# Nanobody substitutions at a surface site on TsaE

The chemical problem at this site is to cover exposed aromatic and aliphatic side chains while also satisfying the glutamates, arginine and amides around them. The target is the tRNA threonylcarbamoyladenosine biosynthesis protein TsaE from the Patescibacteria group, and the binder is a nanobody (VHH).

Target sequence: MYTVYIMHEVISNSPEETQKYAERIVQALAQIKGTRGTGTIVALQGNLGAGKTVFVKGVAQALGIKETITSPTFVIEKKYTLPAQASWKNLIHIDAYRLESEDELNTLDWSYIATDPNNLIMLEWPEQVGRGVPDRAVWIEFEVVDDTTRKLHIPTSIKLD

Starting nanobody: EVQLQESGGGLVQAGGSLRLSCAASGSIFRIIAAGWYRQAPGKQREVVAVIGSRGITSYVDSVKGRFTISRDNAKNTVYLQMNSLKPEDTAVYYCNVYVKSGGRHDEWGKGTLVTVSS

In silico complex, binder last:
């Protein structure tokens, strides 16, 4: 029997549509947040230009962040304090591409970040840190279809409305 | 201080090939990750290809299957093999390396022009 990822596919024809999916996904995650007492990790896997950072901008906008969201590739980690009414206290945006190994997650205080239920974590390039990504993480795969069109592969456990 | 020397650009006919090189030199350092970026006239700089410390590569979709990024750690050099070149690939190509030399920081090349004629 093959291992089958139970995923469903959504199509985005613009950055704005990707951000609307991000809003719907983060709302679904907020509904199940308290069931585990731990940090919420979203692993964003996909090729260059596939929409990962656009997705994080959508999450940030949905959660009331006013700051400009930029990819943390060059700084590795950026933390944003969320408004008091949000379901989490912090949005943490990590780009693991420049980490040398999963052991380097320790330099980010990963054990504290990943287990804090106040944290919503957007992790780009999760494959770079492999076994450092907890099994509970929500994986979203981004696929480029053409210049304007992307596919997002989302676990069926995340119910979109 | 780490310095980058890019080479291998030039004029090439459509369908042709070029190999870009980016040699890093300086005091004690190592390259953690590297990439090639390009900027066509009137456009924003875009990422073309990246390679990490574990050898994981990723490519912008428009070059996937035609371009190959590689690195030679012994020579502190990063390469971009560009095959099946198209006029749309015409741009200034910039090397970026993320290095450790005490601390960690980016170094950028000055760019090398690639012109693909029809």
């Amino acid at each position: 029997m093959y291992t089958v990822y139970i995923m469903h596919e959504v199509i985005s024809n613009s950055p704005e549509e990707t951000q609307k999916y991000a809003e719907r996904i983060v709302q679904a995650l907020a509904q199940i947040k308290g069931t585990r007492g731990t940090g919420t990790i979203v692993a964003l896997q996909g090729n260059l230009g596939a929409g990962k950072t656009v997705f994080v901008k959508g999450v940030a906008q949905a959660l009331g962040i006013k700051e400009t969201i930029t990819s943390p590739t060059f700084v590795i980690e950026k933390k944003y304090t969320l408004p008091a009414q949000a379901s989490w206290k912090n949005l943490i945006h990590i780009d693991a591409y420049r980490l040398e190994s999963e052991d380097e997650l320790n330099t980010l205080d990963w054990s504290y970040i990943a287990t804090d239920p106040n944290n919503l974590i957007m992790l780009e390039w999760p494959e770079q840190v492999g076994r450092g990504v907890p099994d509970r993480a929500v994986w979203i795969e981004f696929e480029v279809v053409d210049d304007t069109t992307r596919k997002l592969h989302i676990p069926t456990s995340i119910k979109l409305d | 201080e780490v310095q980058l020397q890019e080479s291998g650009g030039g004029l090439v006919q459509a369908g042709g090939s070029l190999r870009l090189s980016c040699a890093a030199s300086g005091s004690i350092f190592r390259i953690i990750a590297a990439g090639w970026y390009r900027q066509a006239p009137g456009k924003q700089r875009e990422v073309v290809a990246v390679i990490g410390s574990r050898g994981i590569t990723s490519y912008v979709d428009s070059v996937k299957g035609r371009f190959t990024i590689s690195r030679d750690n012994a020579k502190n050099t990063v390469y971009l093999q560009m095959n099946s070149l198209k006029p749309e690939d015409t741009a200034v190509y910039y090397c970026n390396v993320y290095v450790k030399s005490g601390g960690r920081h980016d170094e950028w090349g000055k760019g090398t022009l690639v012109t693909v004629s029809s």

Every structure and every effect on binding described here is a computed prediction, not a measurement. Residues are numbered sequentially along each chain, without an antibody numbering scheme. Substitutions are always in the binder, and each candidate is built on and compared with the parent, the best design up to that point.

Candidate 1. Here V50L keeps predicted binding about steady. In CDR2, Val50 packs against target Leu48 and Tyr97 and makes a backbone hydrogen bond to Tyr97. Leucine keeps the packing and reaches target Trp125, but the hydrogen bond goes, so gain and loss may cancel. The starting design remains the parent.

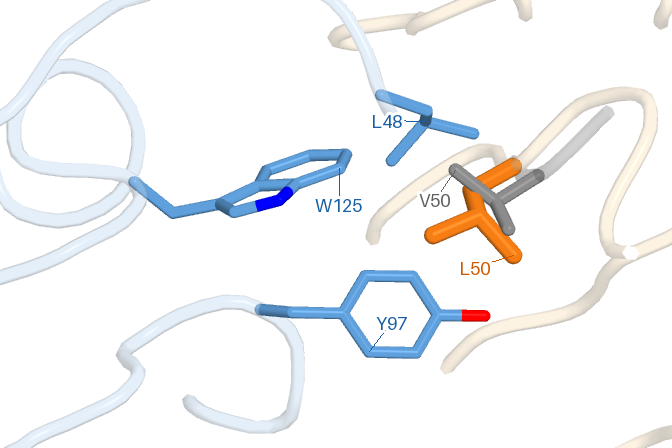
V50L beside target Leu48, Tyr97 and Trp125, with the old side chain gray, the new one orange and target residues blue. The close-ups each come from a single predicted structure, whose polar contacts are dashed; some don't hold up in repeat predictions, and the text doesn't count them.

Candidate 2. The mutant combines A33N and S58A; its predicted binding is greatly diminished. Ala33 in CDR1 only grazes target Tyr97, while Ser58 in CDR2 hydrogen-bonds to target Asn47 and the Leu48 backbone. Alanine lacks that hydroxyl, and asparagine may crowd position 33. No reliable complex emerges to tell the effects apart, and neither is kept.

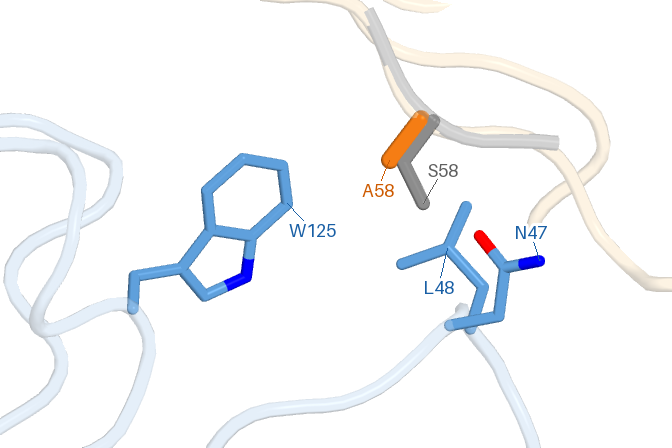
S58A with target Asn47, Leu48 and Trp125.

Candidate 3. With D106N in place, the binder is predicted to fall far short of the parent. Asp106 in CDR3 forms a salt bridge with target Arg98. Asparagine is nearly the same shape but neutral, and the variant has no dependable placement on the target. The charge itself probably matters, and Asp106 stays.

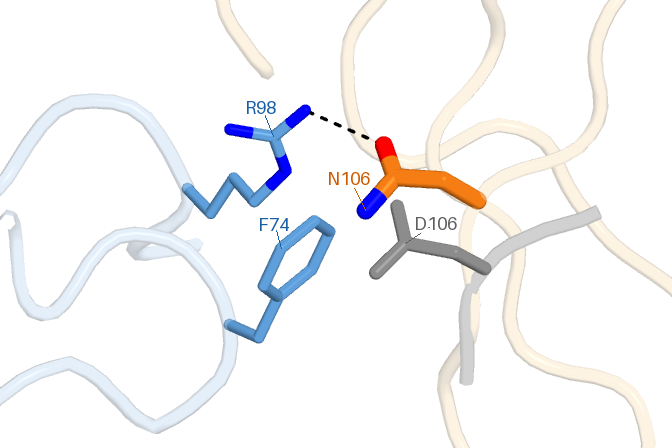
D106N with target Phe74 and Arg98.

Candidate 4. Carrying R30A and V50W, the binder is expected to bind far worse than the parent. Alanine removes the salt bridge from Arg30 in CDR1 to target Glu100, and tryptophan may be too large for the space beside target Leu48 and Tyr97. Either could explain the uncertain binding mode, and both are dropped.

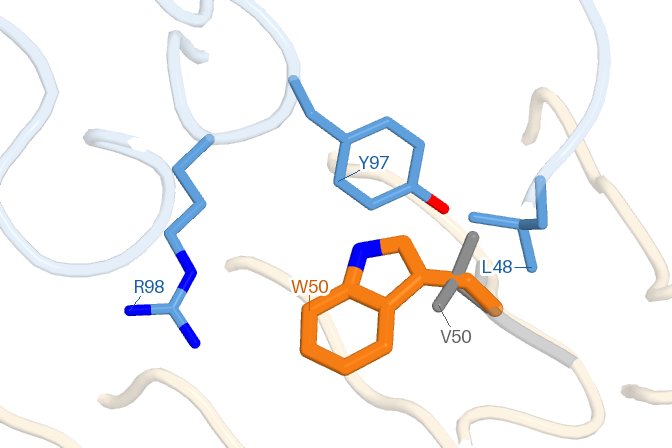
V50W laid onto the parent's pose, with target Leu48, Tyr97 and Arg98.

Candidate 5. With V50L and S58K applied, predicted binding is enhanced. Leu50 again reaches target Trp125. Lys58 gives up the serine's hydrogen bonds but gains one to the target Gly46 backbone and a salt bridge to target Glu127, despite lying near the like charge of target Lys52. Binder Ser53 and Arg54 newly engage target Gln128, and Ser53 also bonds to the target Glu100 backbone, while binder Ile51 loses its backbone bond to target Tyr97.

Because V50L alone changes little, the lysine probably drives the gain, perhaps with help from the leucine. This candidate becomes the parent.

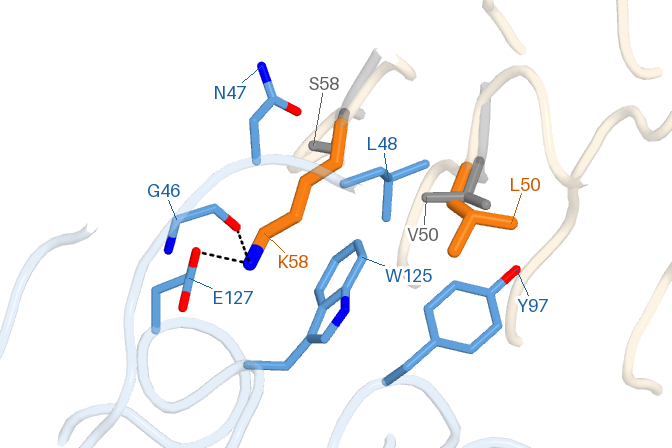
S58K and V50L with target Gly46, Asn47, Leu48, Tyr97, Trp125 and Glu127.

Candidate 6. Here A33P sharply lowers predicted binding. In the new parent, Ala33 rests against target Tyr97. Proline removes a backbone NH and restricts the chain, which may distort the end of CDR1. The variant finds no convincing pose and is set aside.

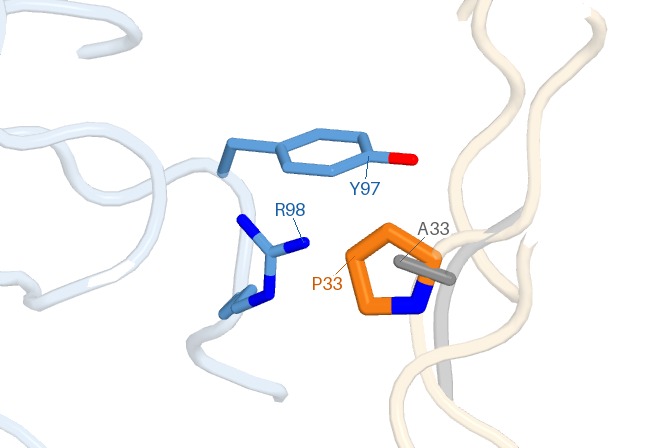
A33P laid onto the parent's pose, with target Tyr97 and Arg98.

Candidate 7. The mutant pairs A33P with K100D; predicted binding is greatly diminished. Binder Lys100 in CDR3 has no consistent target contact, and the complex again cannot be placed reliably. The proline does this on its own, so little can be learned about the charge reversal. The parent stands.

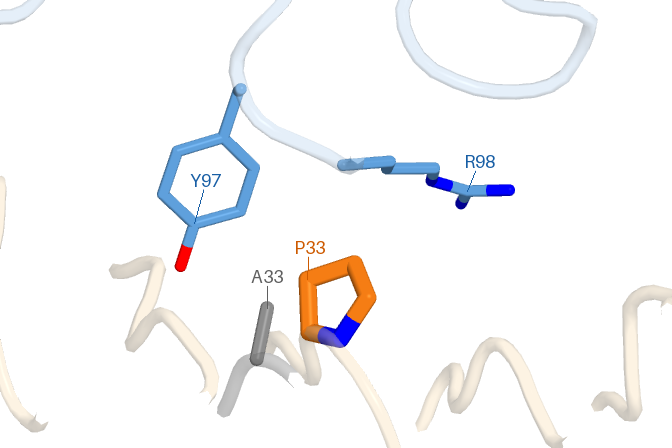
A33P with target Tyr97 and Arg98.

Candidate 8. With K58Q and Y59F in place, the binder appears to match the parent in predicted binding. Gln58 keeps the hydrogen bond to the target Gly46 backbone and loses the Glu127 salt bridge, but it replaces the like-charge approach to target Lys52 with a hydrogen bond and adds another to Trp125. Phe59 in CDR2 retains a backbone bond to target Asn47 and loses the one to Leu48. Reach and polarity may therefore matter more than charge at position 58. The parent is retained.

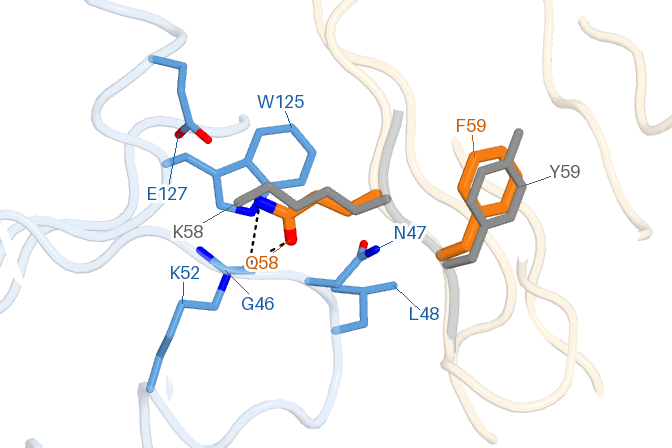
K58Q and Y59F with target Gly46, Asn47, Leu48, Lys52, Trp125 and Glu127.

Candidate 9. Carrying S53Y and K58V, the binder is predicted to bind worse than the parent. Tyr53 in CDR2 lies against target Glu100 but lacks the serine's hydrogen bonds to that backbone and to Gln128. Val58 touches target Leu48 and Trp125 without the lysine's polar links. Both trade polar interactions for packing alone, so either may be responsible, and neither is kept.

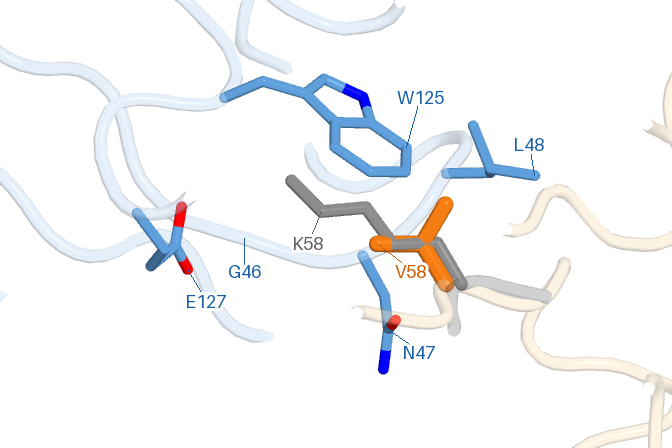
K58V with target Gly46, Asn47, Leu48, Trp125 and Glu127.

Candidate 10. With K58F and R104H applied, predicted binding is greatly reduced. Phenylalanine cannot reproduce the bonds of Lys58 to target Gly46 and Glu127. Histidine, shorter and mostly neutral, is a poor substitute for Arg104 in CDR3, which bridges to target Glu100 and Glu104. No trustworthy structure results, the causes cannot be separated, and the pair is dropped.

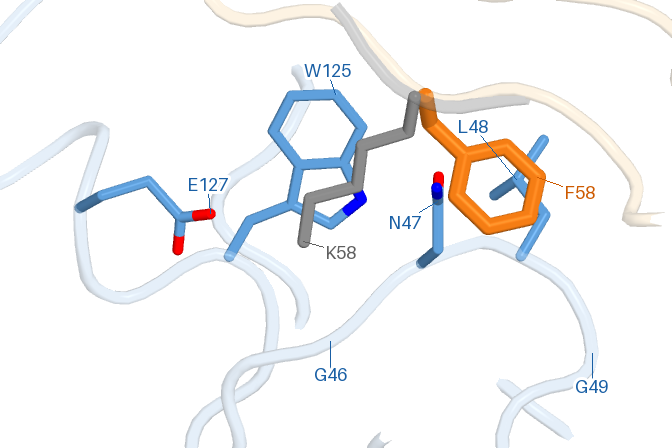
K58F laid onto the parent's pose, with target Gly46, Asn47, Leu48, Gly49, Trp125 and Glu127.

Candidate 11. Here Y98Q lowers predicted binding steeply. Binder Tyr98 in CDR3 packs against target Arg98, and an aromatic face suits the flat, charged end of an arginine. Glutamine offers no ring, which may be why the variant has no settled pose. The tyrosine stays.

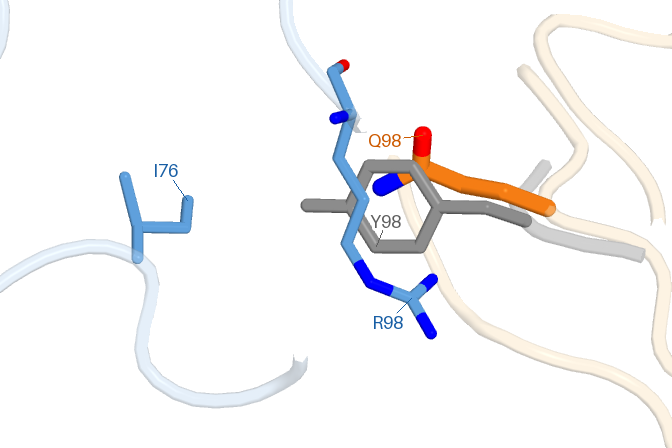
Y98Q with target Ile76 and Arg98.

Candidate 12. The mutant carries I32P; predicted binding is much diminished. Ile32 in CDR1 leans on target Glu100. Proline could both shrink that contact and reshape the loop, though without a reliable complex neither effect can be seen directly. The parent is unchanged.

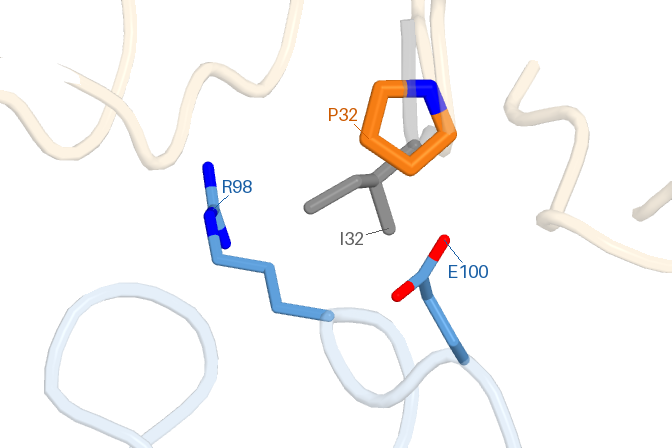
I32P laid onto the parent's pose, with target Arg98 and Glu100.

Candidate 13. With G52T in place, the binder is predicted to outbind the parent by a wide margin. Gly52 in CDR2 scarcely reaches target Tyr97, Trp125 and Gln128. Threonine packs against each and hydrogen-bonds to Gln128, apparently filling a gap with a side chain suited to its partly aromatic, partly polar lining. Binder Arg54 gains a bond to the target Gln128 backbone, while framework Trp108 loses contact with target Phe74. This candidate becomes the parent.

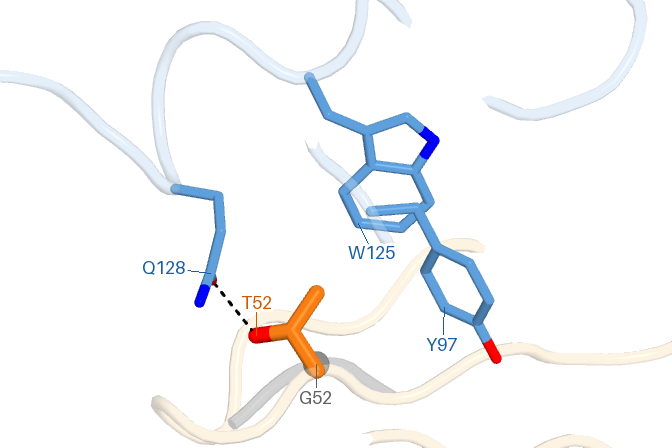
G52T with target Tyr97, Trp125 and Gln128.

Candidate 14. Carrying I56T, the binder is expected to bind far worse than the parent. Ile56 in CDR2 packs against target Glu127, whereas the smaller threonine only brushes Trp125 and Gln128. Binder Ser53 loses its bond to the target Glu100 backbone, and Lys58 its packing on target Gly46, although the Trp108 contact returns. The isoleucine's bulk seems to help seat the loop, and it stays.

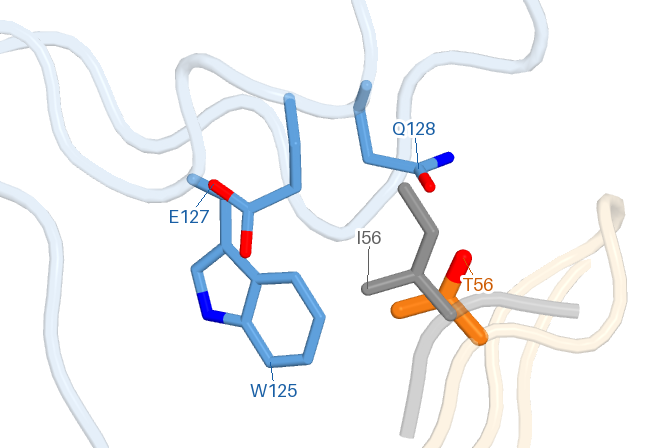
I56T with target Trp125, Glu127 and Gln128.

Candidate 15. With L50Y and Y59H applied, predicted binding is strongly reduced. Tyr50 touches the same target residues as leucine (Leu48, Tyr97 and Trp125), and His59 keeps the backbone bond to target Asn47. The contacts do not explain the drop, and neither substitution is kept.

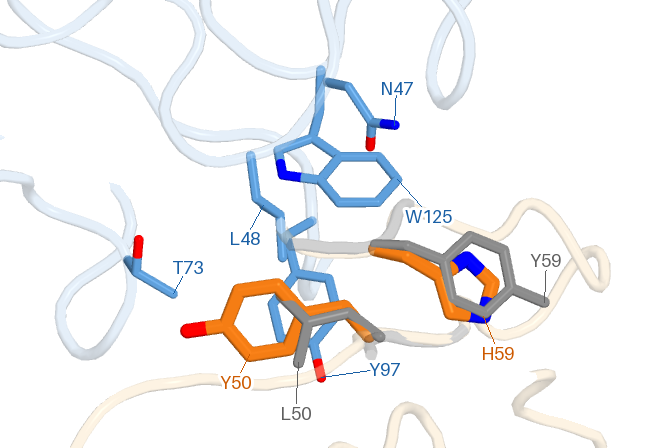
L50Y and Y59H with target Asn47, Leu48, Thr73, Tyr97 and Trp125.

Candidate 16. Here L50F with Y59W sharply lowers predicted binding. Phe50 keeps the leucine's partners, and Trp59 even adds packing on target Asn47 and a backbone bond to Leu48, so again the contacts give no reason. Every candidate with a ring at position 50 fares badly, which suggests a poor fit, but each also carries another substitution. The parent stands.

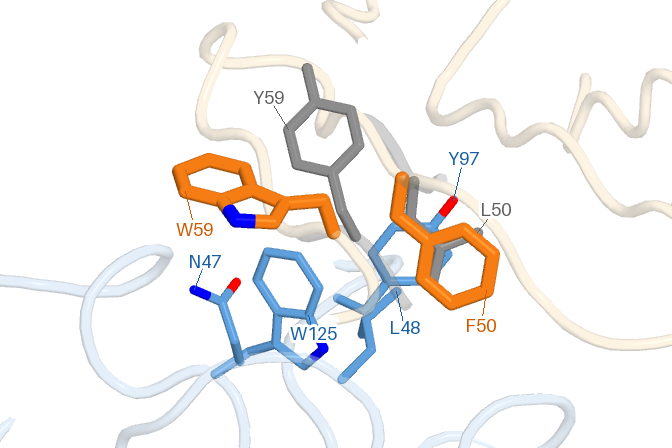
L50F and Y59W with target Asn47, Leu48, Tyr97 and Trp125.

Candidate 17. The mutant carries T52V; predicted binding is greatly diminished. Valine has nearly the shape of threonine and still packs against target Tyr97, Trp125 and Gln128, but it cannot hydrogen-bond to Gln128. This points to the hydroxyl as central to the benefit of Thr52, which is retained.

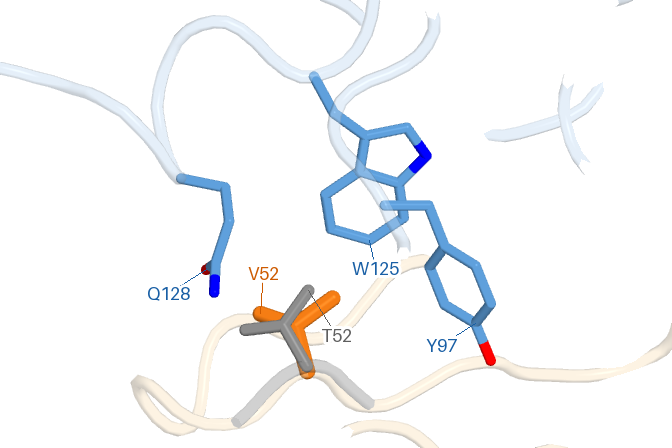
T52V with target Tyr97, Trp125 and Gln128.

Candidate 18. With I51E in place, the binder appears to match the parent in predicted binding. Either side chain at this CDR2 position makes only marginal contact with target Tyr97, which probably explains why the added charge is tolerated. The parent is kept.

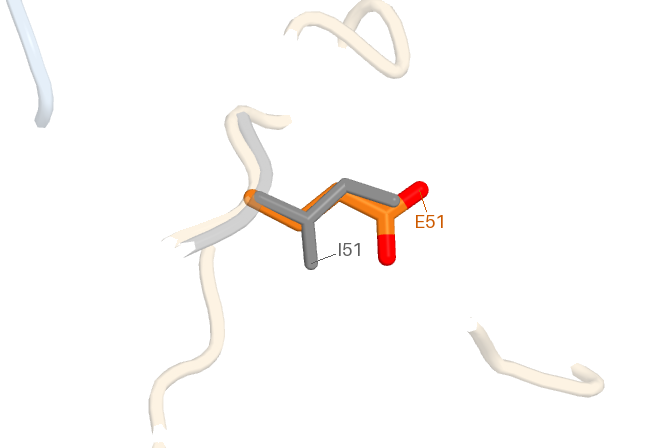
I51E, with no target residue close enough to be drawn.

The best design overall is candidate 13, which carries V50L, G52T and S58K. It is predicted to bind far better than the starting nanobody, with a confidently modelled interface.

Final nanobody: EVQLQESGGGLVQAGGSLRLSCAASGSIFRIIAAGWYRQAPGKQREVVALITSRGITKYVDSVKGRFTISRDNAKNTVYLQMNSLKPEDTAVYYCNVYVKSGGRHDEWGKGTLVTVSS

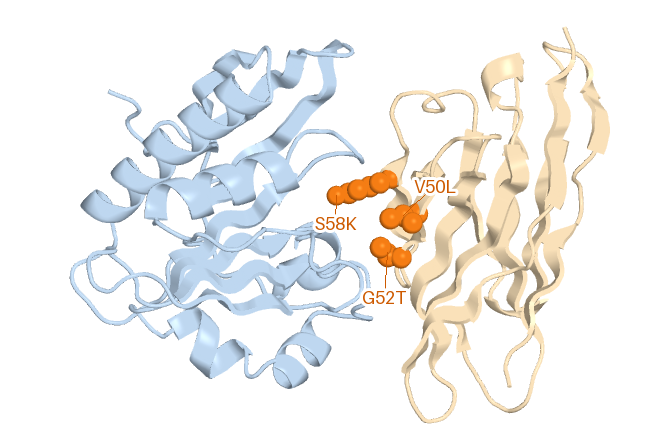
The final complex, with the target pale blue, the binder pale orange and the side chains that differ from the start as orange spheres.

## What this target wants from a binder

The predictions favor a CDR2 that covers target Leu48, Tyr97 and Trp125 while hydrogen-bonding around their edge. That means valine or leucine at binder position 50, threonine at 52 to pair with target Gln128, and the bulk of isoleucine at 56 against target Glu127. Position 58 appears to suit a long polar side chain, lysine or glutamine, that reaches the target Gly46 backbone. Binder Ser53 and Arg54 add bonds to target Gln128, and Arg54 pairs with target Glu102.

Outside CDR2, the predictions favor meeting target Arg98 with both a negative charge at binder position 106 and an aromatic ring at 98. Binder Arg30 and Arg104 complement target Glu100 and Glu104, although neither is tested alone.

They disfavor proline at binder positions 32 and 33, removing the hydroxyl at 52, shrinking 56 to threonine and neutralizing 106. On weaker evidence from paired substitutions, they also disfavor aromatic rings at 50 and nonpolar side chains at 58.